# Study Guide: A Minibinder for a MarR-Family Regulator

The target is a DNA-binding transcriptional regulator of the MarR family, from Allokutzneria.

Target sequence: MLYDMNMQEGMRPIGYWFKRLDGLLEADFAASLADSGIDRRMWQVLNTLAAGARTRAELSAAMAPFDETDAVAALLAREWISKTEATFALTDAGREGHRATAARVRDARRRITNGISDEDYATTVAVLDRMAANLTASSSPPPGS

Starting binder sequence: SDDDDEEDEREMRRVVRRLLEIVAQLEALRDQPDSPEAKALVREFRRLPVRLWKLGFDEEVQRIAALANPIFGYRPIGL

The predicted pose of the binder on its target:
């Protein structure tokens, strides 16, 4: 069932898998969004603003560690988002574009998680989060109790 | 509208209701974070937002994460 992985790829270090999966995820999202004329960063901005208007600082925090500058500029130029006073919000065209693109993103999520339970996915994310925390650790680890 | 969409929305509301119950229960167990009850609730909480994310309810995932982060440090990591 995982014969090829166990015999050939099971000895690869975890960093190999991070790099390979990151590249595969980027390629899959690019293919999924190709007809929309939107890249992944533009999708993230649209999806963040679908939950409500945001200041630039709030948007930057939501996009970290990725820079949002090019995506925001492209979406403003298309008039899919607007800036009023200090906040960015979806326009009606942006809402329509977000809805059309969201169906493709849901399909991509189904492909990526095929054969992966909600519990296994959640455990994977928690393990990765713990690894990131260990590598960035300071003098304040989370209390156990 | 589509019956599948209506079923997804009903499932979303059921999951959100359960997540909010868990948040309230974890607040009540603040002084007992290592109890079997608290640990079971955290495990369930970590699984349920994945269900919302797979169904495409990203807005609800973000709202729930914001409520849970101050209580036990929950941070969702999406694709």
């Amino acid at each position: 069932m995982l014969y090829d992985m166990n015999m050939q790829e099971g000895m690869r270090p975890i960093g190999y898998w991070f790099k390979r999966l990151d590249g595969l995820l980027e390629a899959d999202f690019a293919a999924s969004l190709a007809d929309s004329g939107i890249d992944r960063r533009m999708w993230q901005v649209l999806n963040t603003l679908a939950a409500g208007a945001r200041t630039r600082a709030e948007l930057s925090a939501a996009m970290a560690p990725f820079d949002e500058t090019d995506a925001v500029a492209a979406l403003l130029a298309r008039e899919w988002i607007s800036k009023t006073e200090a906040t960015f919000a979806l326009t009606d065209a942006g809402r329509e574009g977000h809805r059309a693109t969201a169906a493709r993103v849901r399909d991509a999520r189904r492909r990526i998680t095929n054969g992966i339970s909600d519990e296994d996915y959640a455990t994977t994310v928690a393990v990765l989060d713990r690894m990131a925390a260990n590598l960035t650790a300071s003098s304040s680890p989370p209390p156990g109790s | 509208s589509d019956d599948d969409d209506e079923e997804d929305e009903r499932e979303m509301r059921r999951v959100v209701r359960r997540l909010l119950e868990i948040v309230a229960q974890l607040e009540a167990l603040r002084d007992q974070p290592d109890s079997p009850e608290a640990k079971a609730l955290v495990r369930e909480f970590r699984r349920l937002p994945v269900r919302l994310w797979k169904l495409g309810f990203d807005e609800e995932v973000q709202r729930i994460a914001a409520l849970a982060n101050p209580i036990f440090g929950y941070r969702p990591i999406g694709l």

These verdicts on binding, like the structures behind them, come from structure prediction, not from measurement.

## Helix 2 and the C-terminal loop

True or false: relative to the template (the best design so far, here the starting design), R51E/I77V would favor binding to the target?

False; the mutant is predicted to bind less well, and the template stays. On binder helix 2, R51 lies against the target's D118, and E51 puts a negative charge beside that acidic residue. Repulsion there is a likely reason. In the C-terminal loop, I77 rests on the target's V125, a contact V77 does not keep. The two mutations come together, so their shares are unknown.

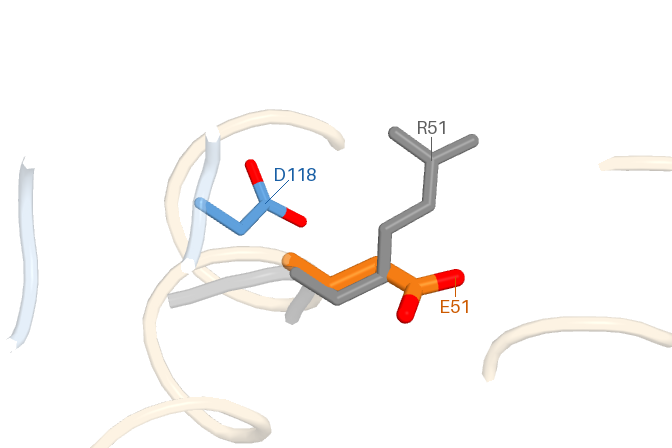
Close-up of R51E beside the target's D118, with the old side chain in gray, the new one in orange and the target residue in blue. Each close-up shows one of several predicted models, with close polar atoms joined by dashes; the text follows the consensus of the predictions, so the two can differ.

Tell me plainly whether W53Q/I77L helps or harms the binder's binding.

It harms it, and by a large margin in the prediction; the template is kept. W53, on helix 2, lies over the target's R109, T113 and Y121, and its backbone hydrogen-bonds to R109. With Q53 and L77 the model no longer settles on a trustworthy complex, so there are no new contacts to compare. Losing a broad aromatic surface probably matters, though I77L changes at the same time.

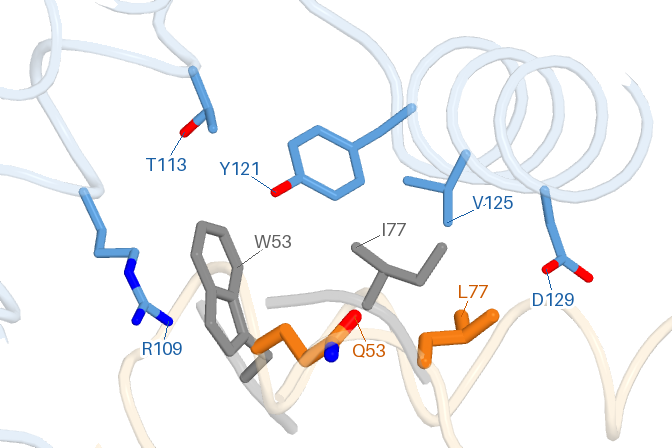
Close-up of W53Q and I77L, with the target's R109, T113, Y121, V125 and D129.

Does V50T/L55F sacrifice binding strength?

Yes, a great deal of it is predicted to go, and the template is unchanged. V50, on helix 2, nestles against the target's D118, Y121 and A122, while L55 only grazes R106. The mutant yields no reliable pose. T50 is close to valine in size but polar, which may suit the Y121 and A122 surface less well; the larger F55 could equally be involved.

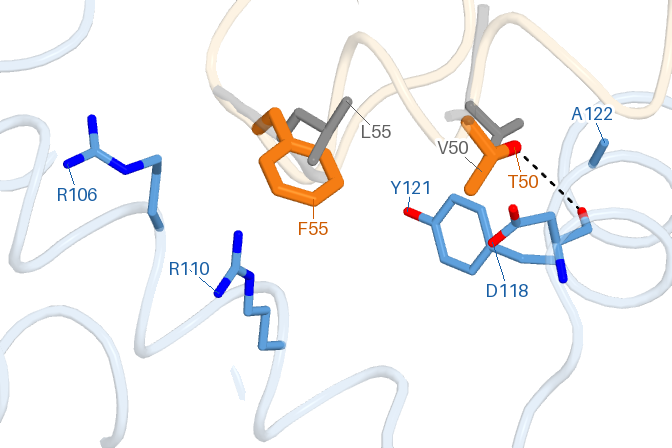
Close-up of V50T and L55F, with the target's R106, R110, D118, Y121 and A122.

With respect to the target, does the I77P/L79N mutant bind more tightly than the template?

No, predicted binding is essentially unchanged, and the template is retained. Both residues sit in the C-terminal loop. P77 loses I77's contact with the target's V125. L79 touches L25 and I112, whereas N79 lies lightly near W43, Q44 and R109. One loose set of contacts replaces another, which may be why the result is so even.

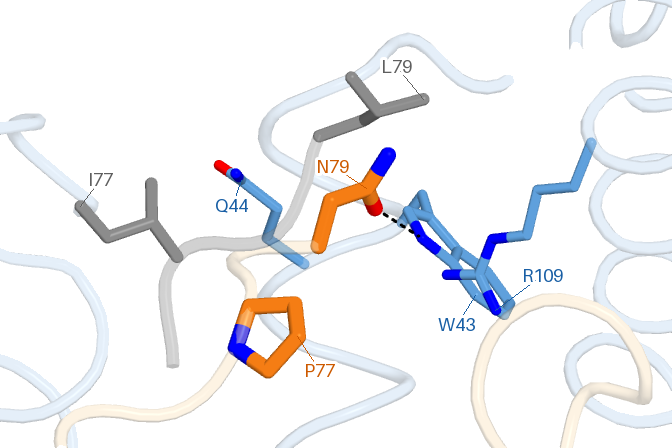
Close-up of L79N and I77P, the old binder laid onto the new pose, with the target's W43, Q44 and R109.

Is V50K/R51T deleterious to binding of the target?

Yes, strongly so in the prediction, and the template holds. These helix 2 neighbors both meet the target: V50 at D118, Y121 and A122, and R51 at D118. The mutant has no dependable modelled interface. K50 brings a long, charged chain to a partly nonpolar site, and T51 removes a positive charge near D118. Either change could be costly; the pair cannot say which.

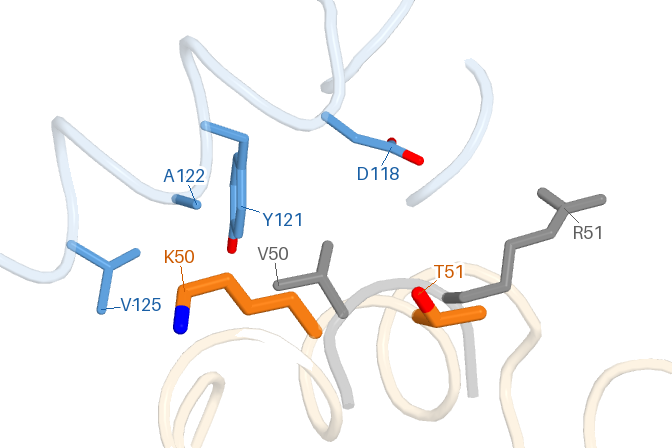
Close-up of V50K and R51T, with the target's D118, Y121, A122 and V125.

## Between helices 2 and 3

True or false: relative to the template, D58N/E59L would favor binding to the target?

False; binding is predicted to be about the same, so the template stays. Both residues are on helix 3. D58 hydrogen-bonds to the target's N47 and forms a salt bridge with R109. N58 still lies against N47 and hydrogen-bonds to R109, and it also reaches W43. L59 covers A50 and A51, where E59 touches only A51, and the binder's Q62 gains a hydrogen bond to N47's backbone. These gains may offset the lost salt bridge.

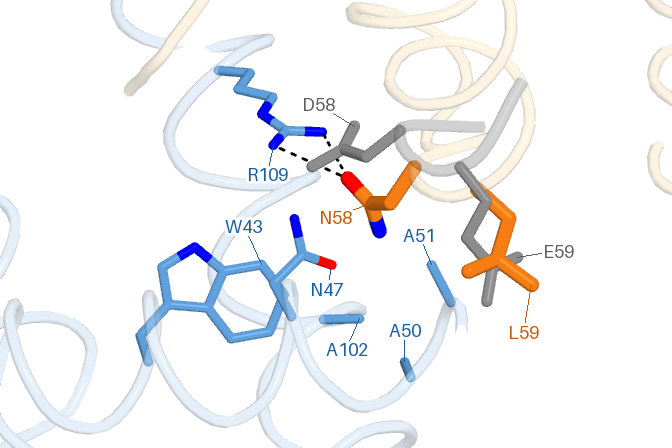
Close-up of D58N and E59L, with the target's W43, N47, A50, A51, A102 and R109.

Tell me plainly whether V50I/L55E helps or harms the binder's binding.

It harms it, according to the model, and the template remains. I50 keeps all of V50's contacts with the target's D118, Y121 and A122. E55 even gains a salt bridge with R110, where L55 merely brushed R106. Elsewhere, the binder's K54 loses its hydrogen bond to the backbone of I116. That loss may contribute, but the contacts do not fully explain the result.

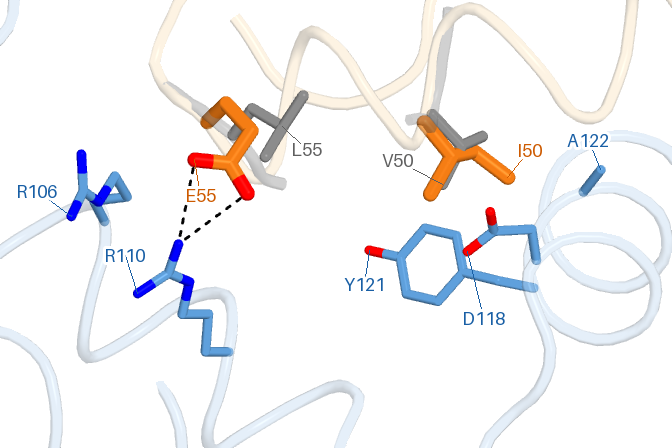
Close-up of V50I and L55E, with the target's R106, R110, D118, Y121 and A122.

Does R47Q/D58F sacrifice binding strength?

Yes, some is predicted to be lost, and the template is not replaced. On helix 2, R47 lies along the target's acidic D118 and E119; Q47 has no charge to offer and touches E119 and A122. On helix 3, F58 gives up D58's polar links to N47 and R109 for contacts with W43, A102, V105 and R106. W53's backbone hydrogen bond to R109 and E59's contact with A51 also vanish. Trading charged partners for bulk is a plausible cause, shared between two mutations.

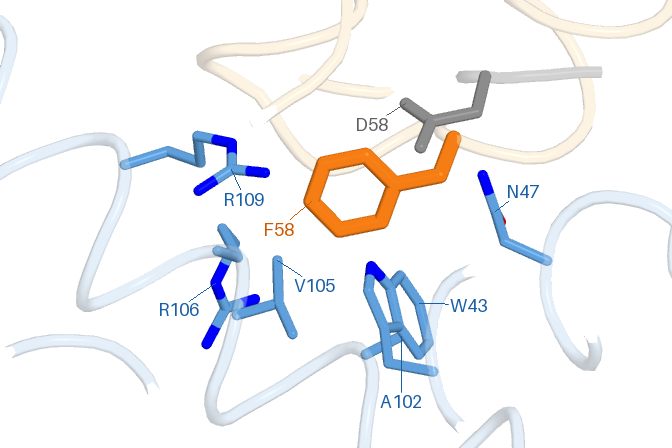
Close-up of D58F, with the target's W43, N47, A102, V105, R106 and R109.

## The C-terminal loop

With respect to the target, does the R75I/I77L mutant bind more tightly than the template?

Yes, it is predicted to bind more tightly, and it becomes the new template. Both mutations lie in the C-terminal loop. Residue 75 has no lasting contact with the target before or after, and L77 loses I77's hold on V125. The contacts therefore leave the gain unexplained, and neither mutation can be given the credit.

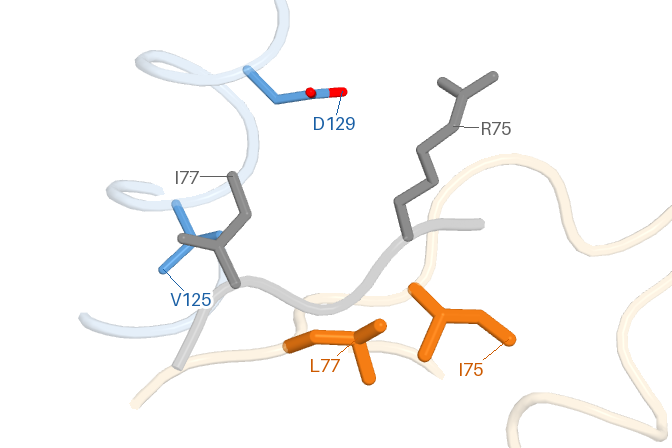
Close-up of I77L and R75I, with the target's V125 and D129.

## Around helix 2

Is R51L/E59R deleterious to binding of the target?

Yes, it is predicted to be, and the template, now carrying I75 and L77, stays. R51 lies against the target's D118, while L51 scarcely reaches it and has no charge to pair with that acid. On helix 3, R59 keeps E59's contact with A51. The weaker D118 contact is the likelier clue, but the two mutations are not separated.

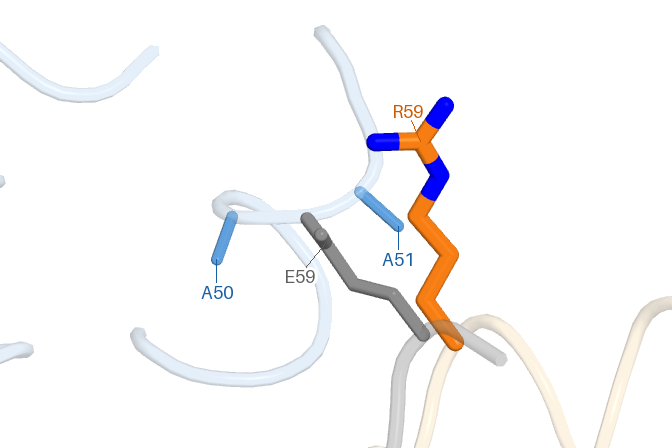
Close-up of E59R, with the target's A50 and A51.

True or false: relative to the template, D5Q/V50R would favor binding to the target?

False; it would disfavor binding, by a wide margin in the prediction, and the template stands. D5, on helix 1, has no steady contact with the target. V50 has its usual place against D118, Y121 and A122. The mutant gives no trustworthy complex. R50 might be expected to welcome acidic D118, yet its length and charge probably fit poorly beside Y121 and A122.

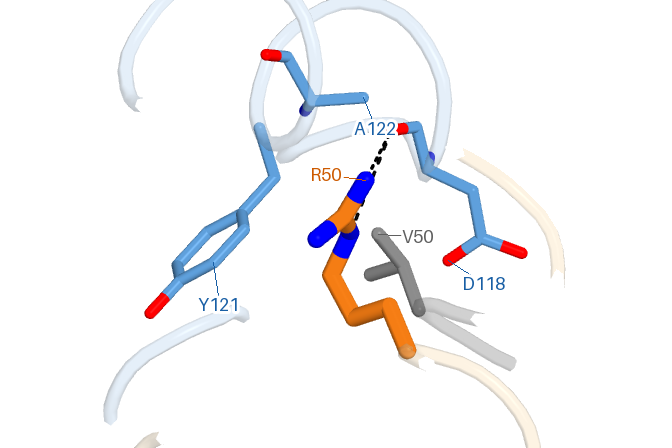
Close-up of V50R, with the target's D118, Y121 and A122.

Tell me plainly whether V50G/L79V helps or harms the binder's binding.

It harms it severely, by prediction, and the template is kept. G50 has no side chain to fill V50's place against the target's D118, Y121 and A122, which is a likely cost. In the loop, L79's backbone hydrogen-bonds to R109 in the template. The mutant's interface cannot be modelled with confidence, so the blame cannot be divided.

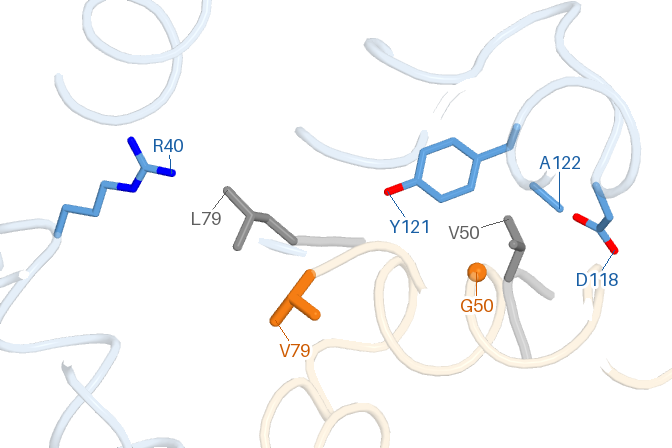
Close-up of V50G and L79V, with the target's R40, D118, Y121 and A122.

## D58 and the end of the chain

Does D58E/G78A sacrifice binding strength?

Yes, a large amount in the prediction, and the template carries on. E58 has the same charge as D58 and keeps the salt bridge with the target's R109, but it loses both the hydrogen bond and the packing at N47. The longer side chain may not serve both partners. In the loop, A78 gains a contact with Y121, which does not rescue the mutant.

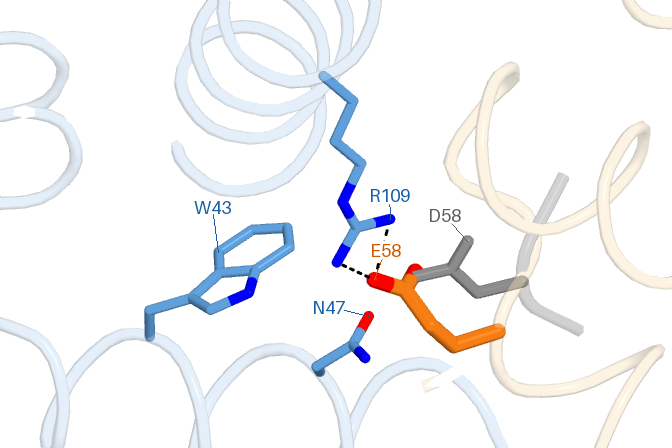
Close-up of D58E, with the target's W43, N47 and R109.

With respect to the target, does the D58T/L79N mutant bind more tightly than the template?

No; binding is predicted to be far weaker, and the template is unchanged. T58 keeps a hydrogen bond to the target's R109 but, being uncharged, cannot form the salt bridge, and it loses N47. N79 has no steady contact, so L79's backbone hydrogen bond to R109 goes too. Both losses may count.

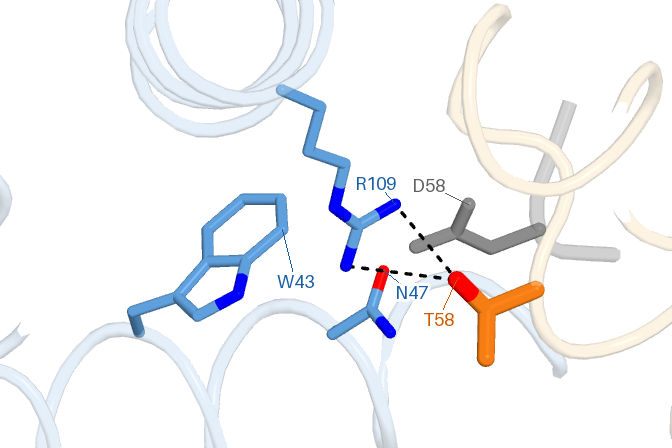
Close-up of D58T, with the target's W43, N47 and R109.

Is P49Q/L79N deleterious to binding of the target?

No; it is predicted to be advantageous, and this mutant becomes the template. Residue 49, on helix 2, has no steady contact with the target before or after. N79 exchanges L79's backbone hydrogen bond to R109 for one to R40, and it lies against W43. Elsewhere, the binder's R46 now meets A126 and L77 meets V125. The added contacts may explain the gain, though P49Q could also contribute.

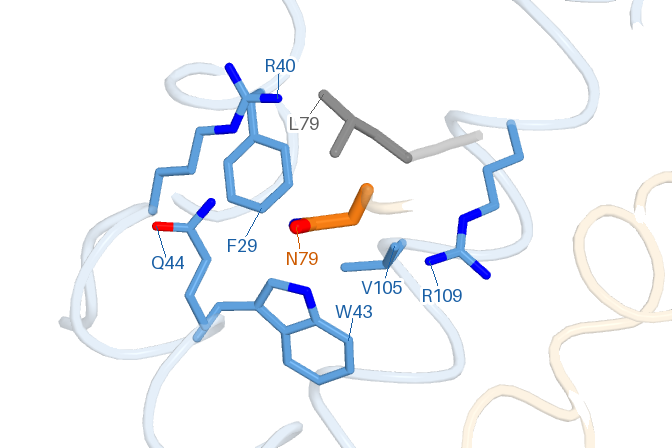
Close-up of L79N, with the target's F29, R40, W43, Q44, V105 and R109.

## R51 and E59

True or false: relative to the template, R51Q/E59Y would favor binding to the target?

False; it would disfavor binding, strongly so in the prediction, and the template stays. R51 has a salt bridge with the target's D118, which uncharged Q51 cannot form; it scarcely meets that residue. On helix 3, Y59 keeps A51 but loses A50. K54's hydrogen bond to I116's backbone and D58's packing on N47 disappear as well. The lost charge pairing is a reasonable suspect, not a proven one.

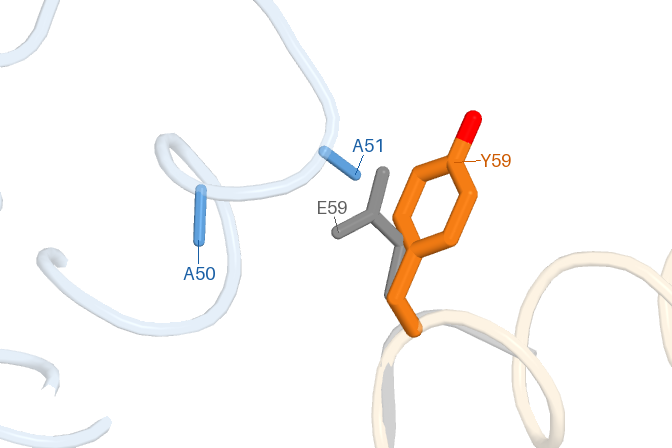
Close-up of E59Y, with the target's A50 and A51.

## The whole interface

The best design overall is the starting design with R75I, I77L, P49Q and L79N added, and it is predicted to bind far better than that starting point.

Best binder sequence: SDDDDEEDEREMRRVVRRLLEIVAQLEALRDQPDSPEAKALVREFRRLQVRLWKLGFDEEVQRIAALANPIFGYIPLGN

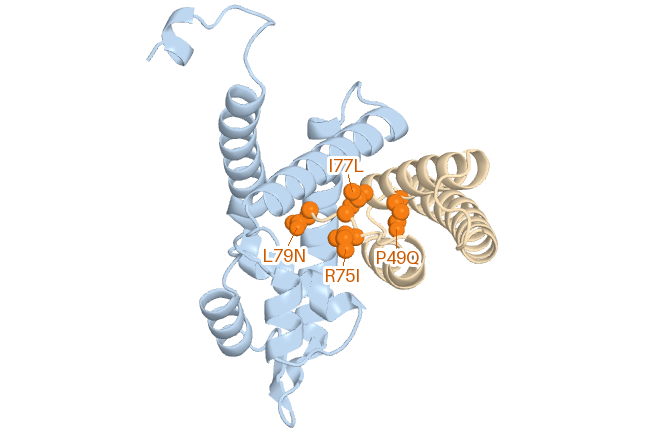
The whole final complex, with the target in pale blue, the binder in pale orange and the side chains that differ from the start as orange spheres.

## What this target wants from a binder

The predictions favor a helix 2 that meets the target's D118 and E119 with positive charge. R47, R51 and K54 do this in the best design. Every replacement tried at R51 (E, T, L and Q) falls in a mutant that fares worse, though always beside a second mutation.

Position 50 wants a compact, nonpolar side chain against Y121 and A122. T, K, R and G all accompany large predicted losses; I keeps the contacts, but its only trial also changes L55 and fares worse. W53 is best left as a broad aromatic over R109, T113 and Y121, on the evidence of a single paired trial.

On helix 3, position 58 should engage both N47 and R109. D does so, and N does so at no predicted cost alongside E59L. E, T and F lose N47, and their mutants fare worse. Position 59 faces the small A50 and A51 and appears more tolerant: L is accepted there, while R and Y appear only in losing pairs with changes at R51.

The C-terminal loop is more adjustable, but its lessons depend on context. L77 and N79 both belong to the best design, yet each also appears in a mutant with a large predicted loss, beside W53Q and D58T respectively. The predictions favor tuning this loop while avoiding disruption of V50, R51, W53 and D58.